Minibinder variants against a Corynebacterium DUF2505 domain-containing protein

Target sequence: MTTNSENTHSIGFPLADVHAALSSQEYWEYEAKNIGDEPGEVRSFTGGPNVKAELAEKLPIDAVPESFRAMVPAALELARTVTLGPIEGGRATGTVTAEVSGLPVKFNADLVLQDADGATTLNAKSAVDVKIPMMGSMLEPKIMAWVEQFIAHESSLIEKYLKENA

Starting binder sequence: DDEDEEELAKLPRKMLVLIIVVIAVFEAGGGSPEAEALMEELEAEIDQLQEKIKKARERRKRRRQ

Folding the sequences together gives this model.
């Protein structure tokens, strides 16, 4: 089953600044340190003209209630791959793919960064693929809500990074 | 401020972990009444986290305006 959503976020910096941040290893090291409660890892990074960042983080296994601890793997890893193309005609396109190790849930998003009068809009067309029959009505809204919060948080981190490094 | 930033970093990861636990309970218990009860309990916790995240984001948005 696949669920789709589209969301747009504003970043209060010009597209050139946002794109330059996302094209730097420094931003992804900052993002890994700040996106969760434990530092993540930049496993690989290739800067422009076609950016690719491969990221991993351990999910907080101690958030699993003690009574359920035996039912989940001892380690949970969220792995992400982000791509971003060059700016062309006031916009740049990219992708995010993400998965949790050993689980039948994947999400991906197609990203568009676009110039908006001195700010940047980030548009995300997201898809969640849950390969578990009969789980859709209960989990679908919660997984998509998580995806939406994740993208909103990413947008805020970019803005925070630029404020701190401008 | 710092509390909102910490919540926005931490709580979504916790929420994701609880979603993962729901999947694990479902796969281990199928449709049994015991598994259904556990998933409902976890769903309530997920909903509470979602609300906290939403409120933290709204507070941060107001501060940035």
């Amino acid at each position: 089953m696949t669920t789709n959503s589209e969301n747009t976020h504003s970043i209060g910096f010009p597209l050139a600044d946002v794109h330059a941040a996302l094209s730097s290893q420094e931003y992804w090291e900052y993002e890994a340190k700040n996106i969760g409660d434990e530092p993540g890892e930049v496993r690989s990074f290739t800067g422009g003209p076609n950016v690719k960042a491969e990221l991993a983080e351990k999910l907080p296994i101690d958030a699993v209630p003690e009574s359920f601890r035996a039912m989940v793997p001892a380690a949970l890893e969220l792995a992400r791959t982000v791509t971003l193309g060059p700016i062309e005609g006031g916009r740049a396109t990219g992708t995010v793919t993400a998965e949790v190790s050993g689980l039948p849930v994947k999400f991906n998003a197609d990203l568009v960064l676009q110039d908006a009068d001195g700010a940047t809009t980030l548009n995300a067309k997201s898809a969640v693929d849950v390969k578990i029959p009969m789980m859709g009505s209960m989990l679908e809204p919660k997984i998509m809500a998580w995806v939406e919060q994740f993208i909103a948080h990413e947008s805020s981190l970019i803005e925070k990074y630029l404020k701190e490094n401008a | 401020d710092d509390e909102d930033e910490e919540e926005l970093a931490k709580l979504p990861r916790k929420m994701l972990v609880l979603i993962i636990v729901v999947i694990a309970v479902f796969e281990a218990g199928g449709g049994s009444p015991e598994a259904e009860a556990l998933m409902e309990e976890l769903e309530a916790e997920i909903d509470q986290l979602q609300e906290k995240i939403k409120k933290a984001r709204e507070r941060r948005k107001r501060r940035r305006q």

The structures and binding outcomes described here were all predicted by computation, and none was measured.

1. E43F. In the starting design, the first parent, binder Glu43 on helix 2 lay against target Met138 and formed a salt bridge with target Lys142. The calculation had no clear preference, so the parent stayed. Phe43 touched both residues and added target Leu139, and the extra nonpolar contact may have offset the lost charge pair.

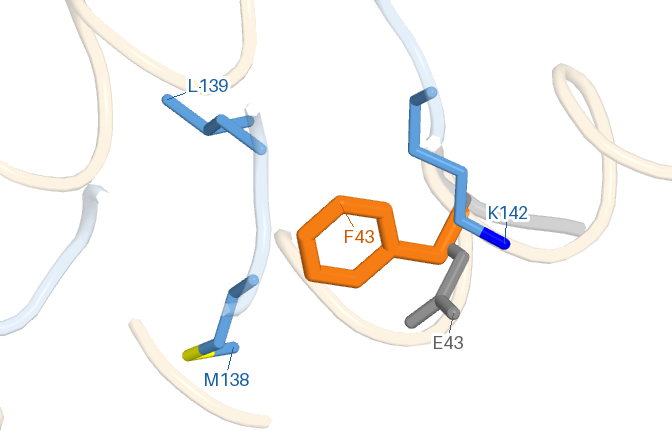
E43F beside target Met138, Leu139 and Lys142, with the old side chain gray, the new one orange and target residues blue. In every panel, a dashed line is a polar contact in that particular model; only those that persist from model to model count as bonds in the text.

2. L38V. Binder Leu38, on helix 2, rested on target Phe68. Predicted binding was essentially unchanged, and the mutation was dropped. The shorter valine still reached Phe68, although binder Leu42 lost touch with that ring and binder Arg64 lost its salt bridge to target Glu159. Neither contact seemed essential.

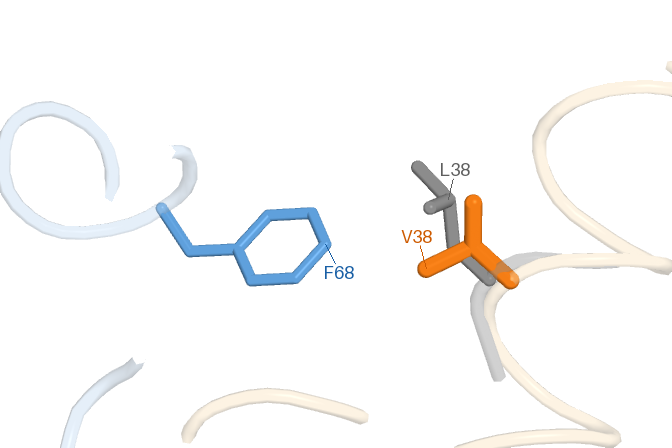
L38V beside target Phe68.

3. R64I. Binder Arg64, at the end of helix 2, paired with target Glu159 but also sat near the like charge of target Lys163. The variant was computed to be level with the parent and was not kept. Ile64 only grazed these residues, and the hydrogen bond from binder Arg60 to target Ser156 disappeared. Removing an attraction and a repulsion together may have left little net effect.

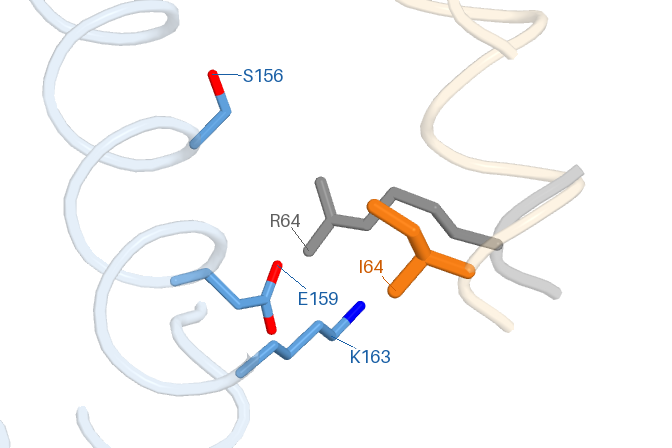
R64I with target Ser156, Glu159 and Lys163.

4. A24Y. Binder Ala24, on helix 1, touched target Met71. This variant was favored by the calculation and became the parent. Tyr24 lay against target Val72, Pro73 and Leu103 instead, and binder Ile23 also gained contact with Leu103. The aromatic ring probably covered a nonpolar patch that alanine's methyl group was too short to reach.

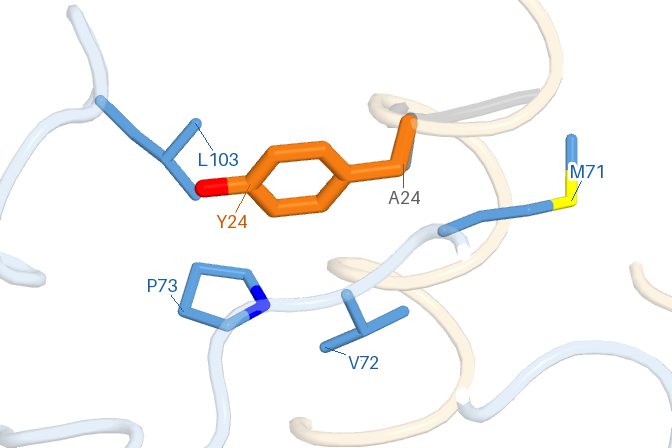
A24Y among target Met71, Val72, Pro73 and Leu103.

5. I19A and I46A. Binder Ile19, on helix 1, contacted target Lys142 and Ile143, while Ile46, on helix 2, also leaned on Lys142. The result was a large predicted loss, and both isoleucines were retained. Ala19 kept only Ile143, and Ala46 still touched Lys142. Nearby contacts shifted, and the backbone hydrogen bond between binder Pro12 and target Trp146 was lost. Trimming both side chains likely loosened the packing against this target helix, though their separate contributions could not be resolved.

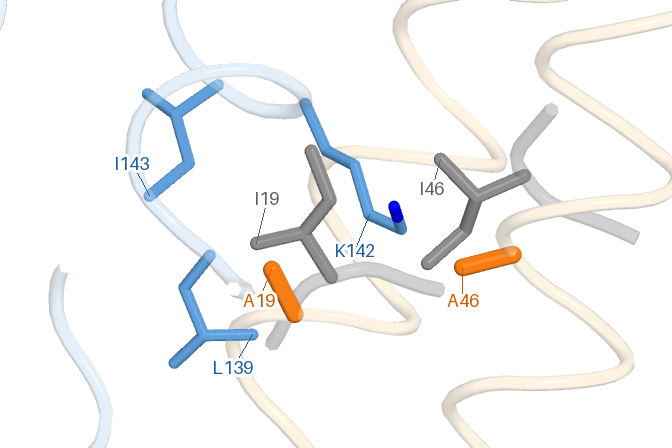
I19A and I46A with target Leu139, Lys142 and Ile143.

6. L42F and I46R. On helix 2, binder Leu42 met target Phe68 and Ile46 met target Lys142. The pair was strongly disfavored by the calculation and was discarded. The variant could not be placed reliably on the target, so no new contacts could be read. Crowding by phenylalanine or repulsion between arginine and Lys142 was plausible, but neither was demonstrated.

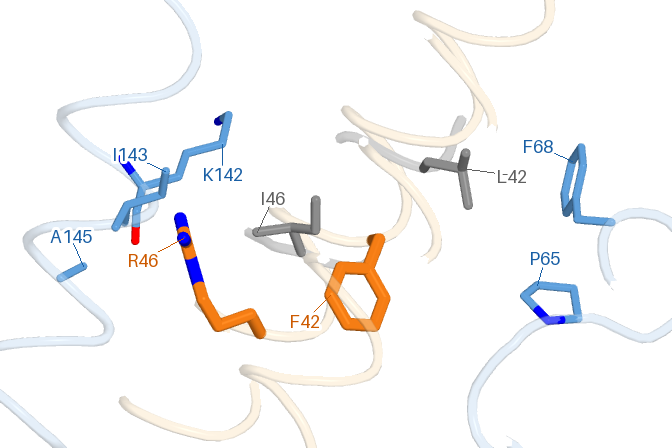
L42F and I46R, overlaid on the parent's pose, with target Pro65, Phe68, Lys142, Ile143 and Ala145.

7. V21H. Binder Val21, on helix 1, sat against target Val64 and Phe68. The variant was expected to be a weaker binder, and the parent stood. His21 kept both contacts, reached target Val72 and hydrogen-bonded to the Phe68 backbone. However, binder Val17 lost Val64 and binder Val25 lost Phe68. The bulkier ring may have disturbed its neighbors' packing by more than the hydrogen bond repaid.

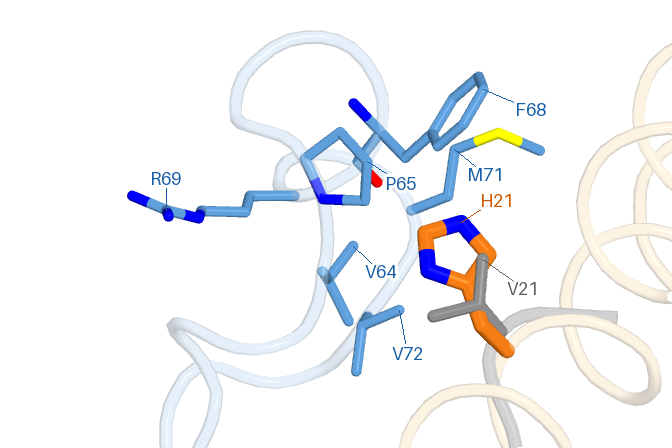
V21H with target Val64, Phe68 and Val72 among the surrounding residues.

8. I19W. Binder Ile19 was lodged against target Lys142 and Ile143. The calculation disfavored the substitution, which was not adopted. Trp19 touched Lys142 and target Leu139 but no longer Ile143. Binder Ile23 came away from target Leu103, and binder Glu43 stopped packing against target Met138 and Lys142. The indole was probably too large for a space that suited isoleucine.

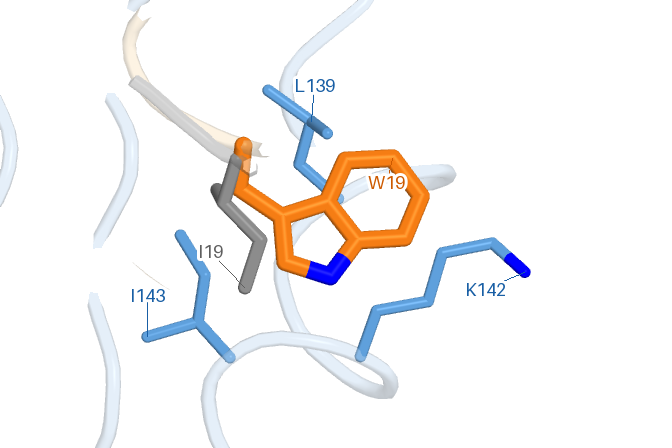
I19W beside target Leu139, Lys142 and Ile143.

9. P12L. Binder Pro12, on helix 1, made a backbone hydrogen bond to target Trp146. The mutation gave a predicted gain and was carried forward. Leu12 preserved that bond and added side-chain contacts with target Gln149, Phe150 and His153. Nearer the N-terminus, binder Asp2 formed a salt bridge with target Lys160, which binder Glu5 also touched. Leucine likely filled space along the target helix, and replacing proline may also have steadied the binder's own helix.

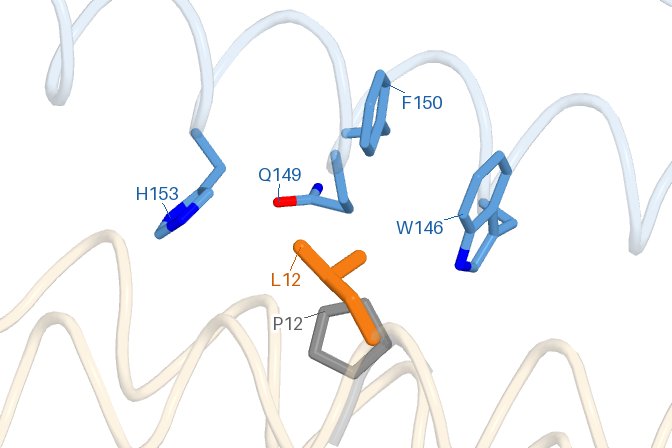
P12L with target Trp146, Gln149, Phe150 and His153.

10. R64F. Binder Arg64 still had its salt bridge to target Glu159 and its like-charged neighbor, target Lys163. No appreciable change was predicted, so arginine remained. Phe64 merely brushed Lys163, and binder Arg60 again lost its hydrogen bond to target Ser156. As with isoleucine, the nonpolar side chain appeared to find little to bury itself against.

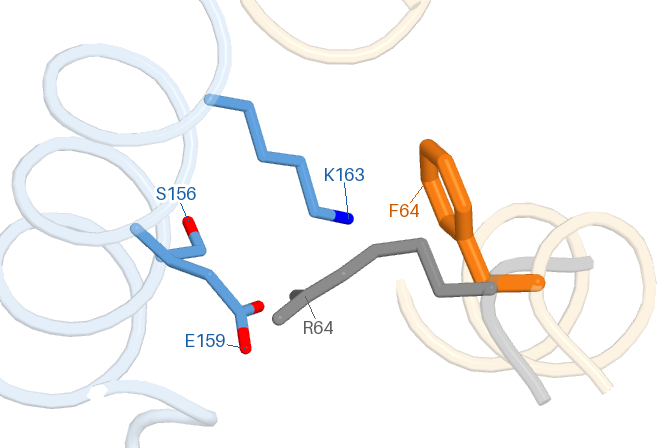
R64F with target Ser156, Glu159 and Lys163.

11. R13T. Binder Arg13, on helix 1, touched target Ile35 and Pro60 and paired with target Glu57, but lay close to the positive charge of target Arg80. The variant was expected to be a stronger binder and replaced the parent. Thr13 kept Pro60, settled against target Asp37 and hydrogen-bonded to its backbone. Binder Glu6 also ceased to sit near the like charge of Asp37. A snug fit to this loop and relief from repulsion apparently outweighed the lost salt bridge.

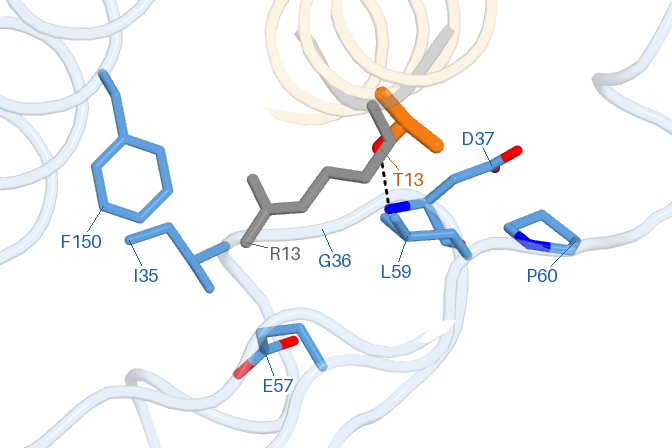
R13T with target Ile35, Asp37, Glu57 and Pro60 among the nearby residues.

12. E5M and L8I. Early in helix 1, binder Glu5 touched and hydrogen-bonded to target His153, which binder Leu8 hardly reached. Together the mutations were favored by the calculation, and both entered the parent. Met5 stretched along target His153, Ser156, Leu157 and Lys160, while Ile8 made firmer contact with His153. Elsewhere, binder Leu16 gained target Leu78 and binder Val22 gained target Met138. Broader nonpolar coverage of the target's last helix was a likely reason, but neither mutation was tested alone.

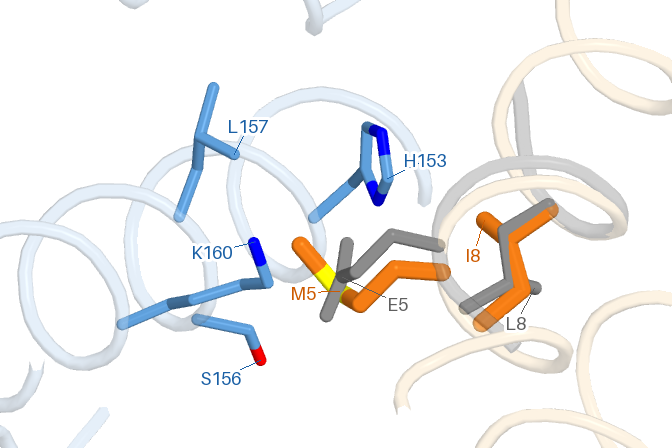
E5M and L8I along target His153, Ser156, Leu157 and Lys160.

13. F26A and L38Q. Binder Phe26, on helix 1, contacted target Ile132 and Met135, and binder Leu38 contacted target Phe68. The calculation rated the variant about equal to the parent, and neither mutation was kept. Ala26 held on to Met135 alone, while Gln38 still met Phe68. The ring's contact with Ile132 thus seemed dispensable, at least in this combination.

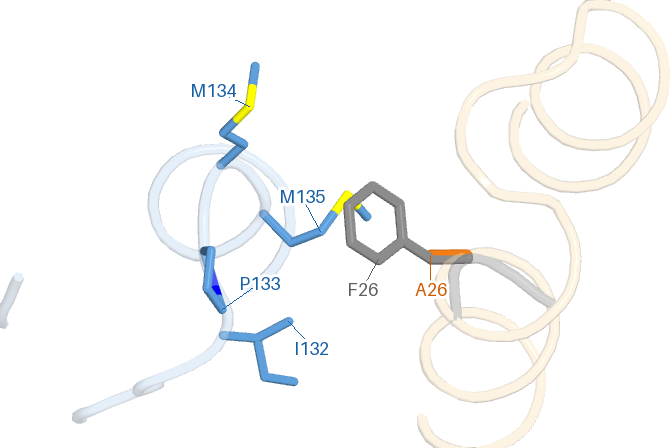
F26A beside target Ile132, Pro133, Met134 and Met135.

14. V21T. In the current parent, binder Val21 touched target Phe68. The mutation was neutral in the prediction and was set aside. Thr21 contacted Phe68 and target Val72, while binder Val17 gained target Leu59 and binder Val25 lost target Met71. Threonine has nearly the shape of valine, so the contrast with histidine suggested that size mattered more here than a little polarity.

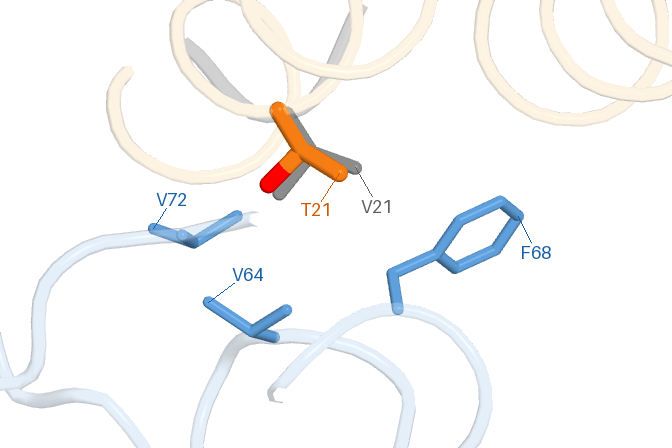
V21T with target Val64, Phe68 and Val72.

15. E43F. Binder Glu43 now lay against target Met138 and Lys142 without a salt bridge. Once again the calculation showed neither gain nor loss, and glutamate stayed. Phe43 touched the same residues, while binder Ile19 picked up target Leu139 and binder Val22 traded target Met138 for Met135. Even with no charge pair to sacrifice, the ring seemed only to rearrange the local packing.

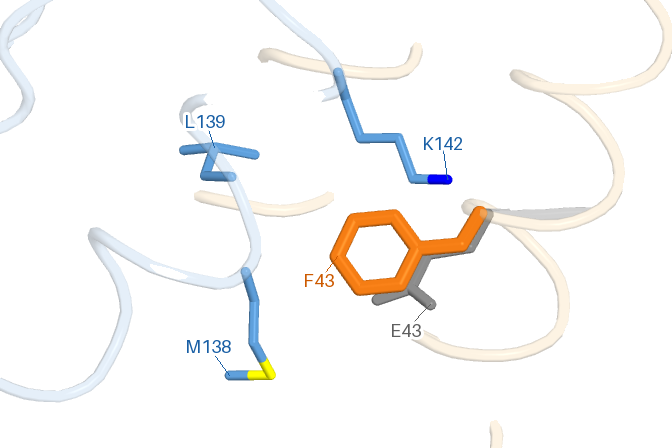
E43F with target Met138, Leu139 and Lys142.

16. Q50L. Binder Gln50, on helix 2, made only glancing contact with target Ala145 and Gln149. The variant was expected to bind about as well as the parent and was not taken forward. Leu50 sat more closely against both residues, and the contacts did not explain why this brought no benefit.

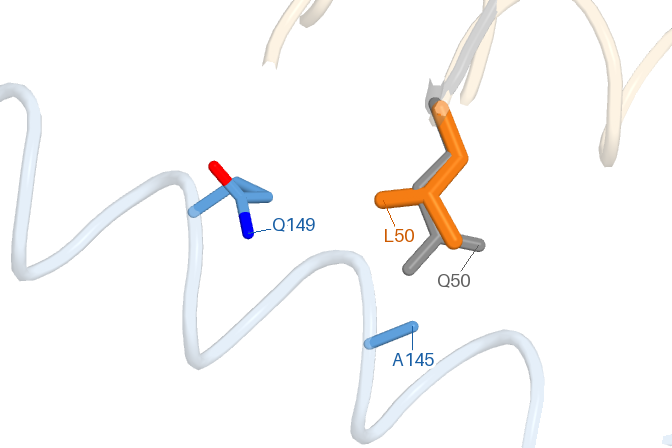
Q50L beside target Ala145 and Gln149.

17. D1N and Q50L. Binder Asp1, at the N-terminal tip, had no consistent contact with the target, and Gln50 skimmed target Ala145 and Gln149. Predicted binding held steady, leaving the parent in place. Asn1 likewise found no partner, Leu50 repeated its closer packing, and binder Asp2 and Met5 lost contact with target Lys160. Since Q50L alone had been neutral, the terminal charge probably mattered little.

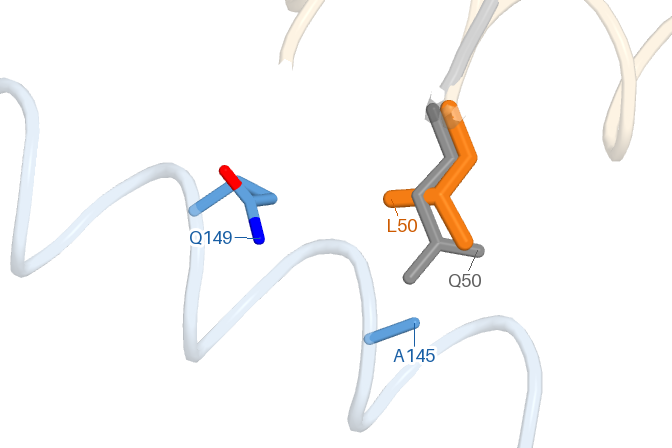
Q50L, from the variant that also carried D1N, with target Ala145 and Gln149.

18. L38Q. Binder Leu38 remained against target Phe68. The calculation did not separate this variant from the parent, so leucine was retained. Gln38 maintained the contact, and binder Lys14 gained one with target Ala63. With valine and glutamine both tolerated, this position appeared to make few demands on its side chain.

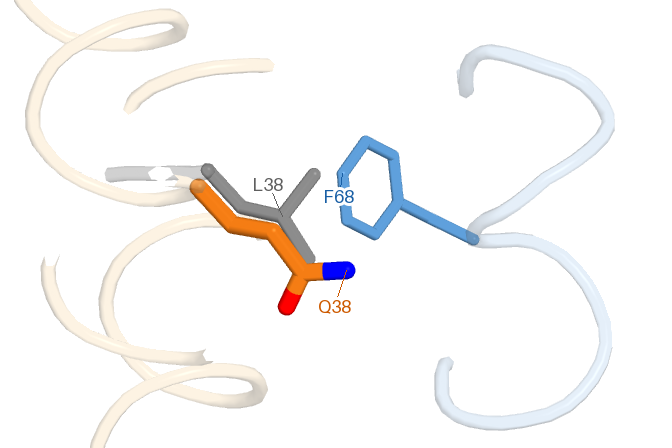
L38Q beside target Phe68.

The best design overall was variant 12, which carried E5M, L8I, P12L, R13T and A24Y. It had a confidently modelled interface and was expected to be a much stronger binder than the starting design.

Final binder sequence: DDEDMEEIAKLLTKMLVLIIVVIYVFEAGGGSPEAEALMEELEAEIDQLQEKIKKARERRKRRRQ

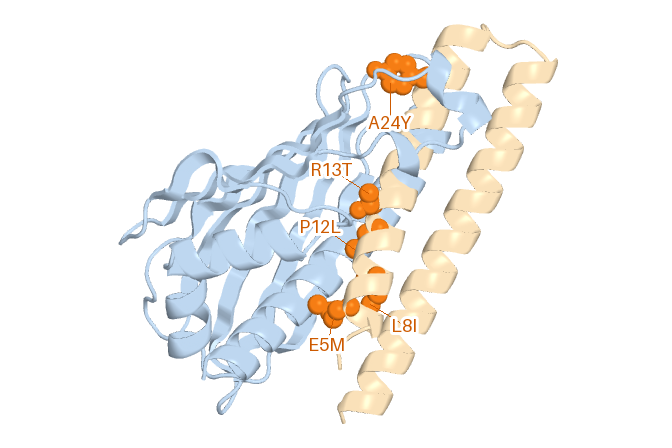
The final complex, with the target pale blue, the binder pale orange and the side chains that differ from the start as orange spheres.

For this target, the predictions favored a largely nonpolar face on binder helix 1, which carried most of the interface. Its center comprised Met15, Leu16, Val17, Ile19, Ile20 and Ile23, set against target residues including Leu59, Val64, Leu76, Leu103, Leu139, Ile143 and Trp146. Of these binder positions, only 19 was varied, and isoleucine was preferred. The predicted gains came around this center: an aromatic side chain at 24 for target Val72, Pro73 and Leu103, leucine at 12 for target Phe150 and His153, and a small hydrogen-bonding residue at 13 for the backbone of target Asp37. Methionine at 5 with isoleucine at 8, along the target helix bearing His153 and Leu157, was favored as a pair.

Position 21 suited a small branched side chain beside target Phe68. On helix 2, the predictions supported keeping Leu42 and Ile46 against target Phe68 and Lys142, although these were changed only in double mutants. They argued against bulky rings at 19 or 21, against shrinking 19 and 46 together, and against combining phenylalanine at 42 with arginine at 46. The substitutions tried at binder positions 1, 26, 38, 43, 50 and 64 made little computed difference, even where they added nonpolar contact or removed a salt bridge.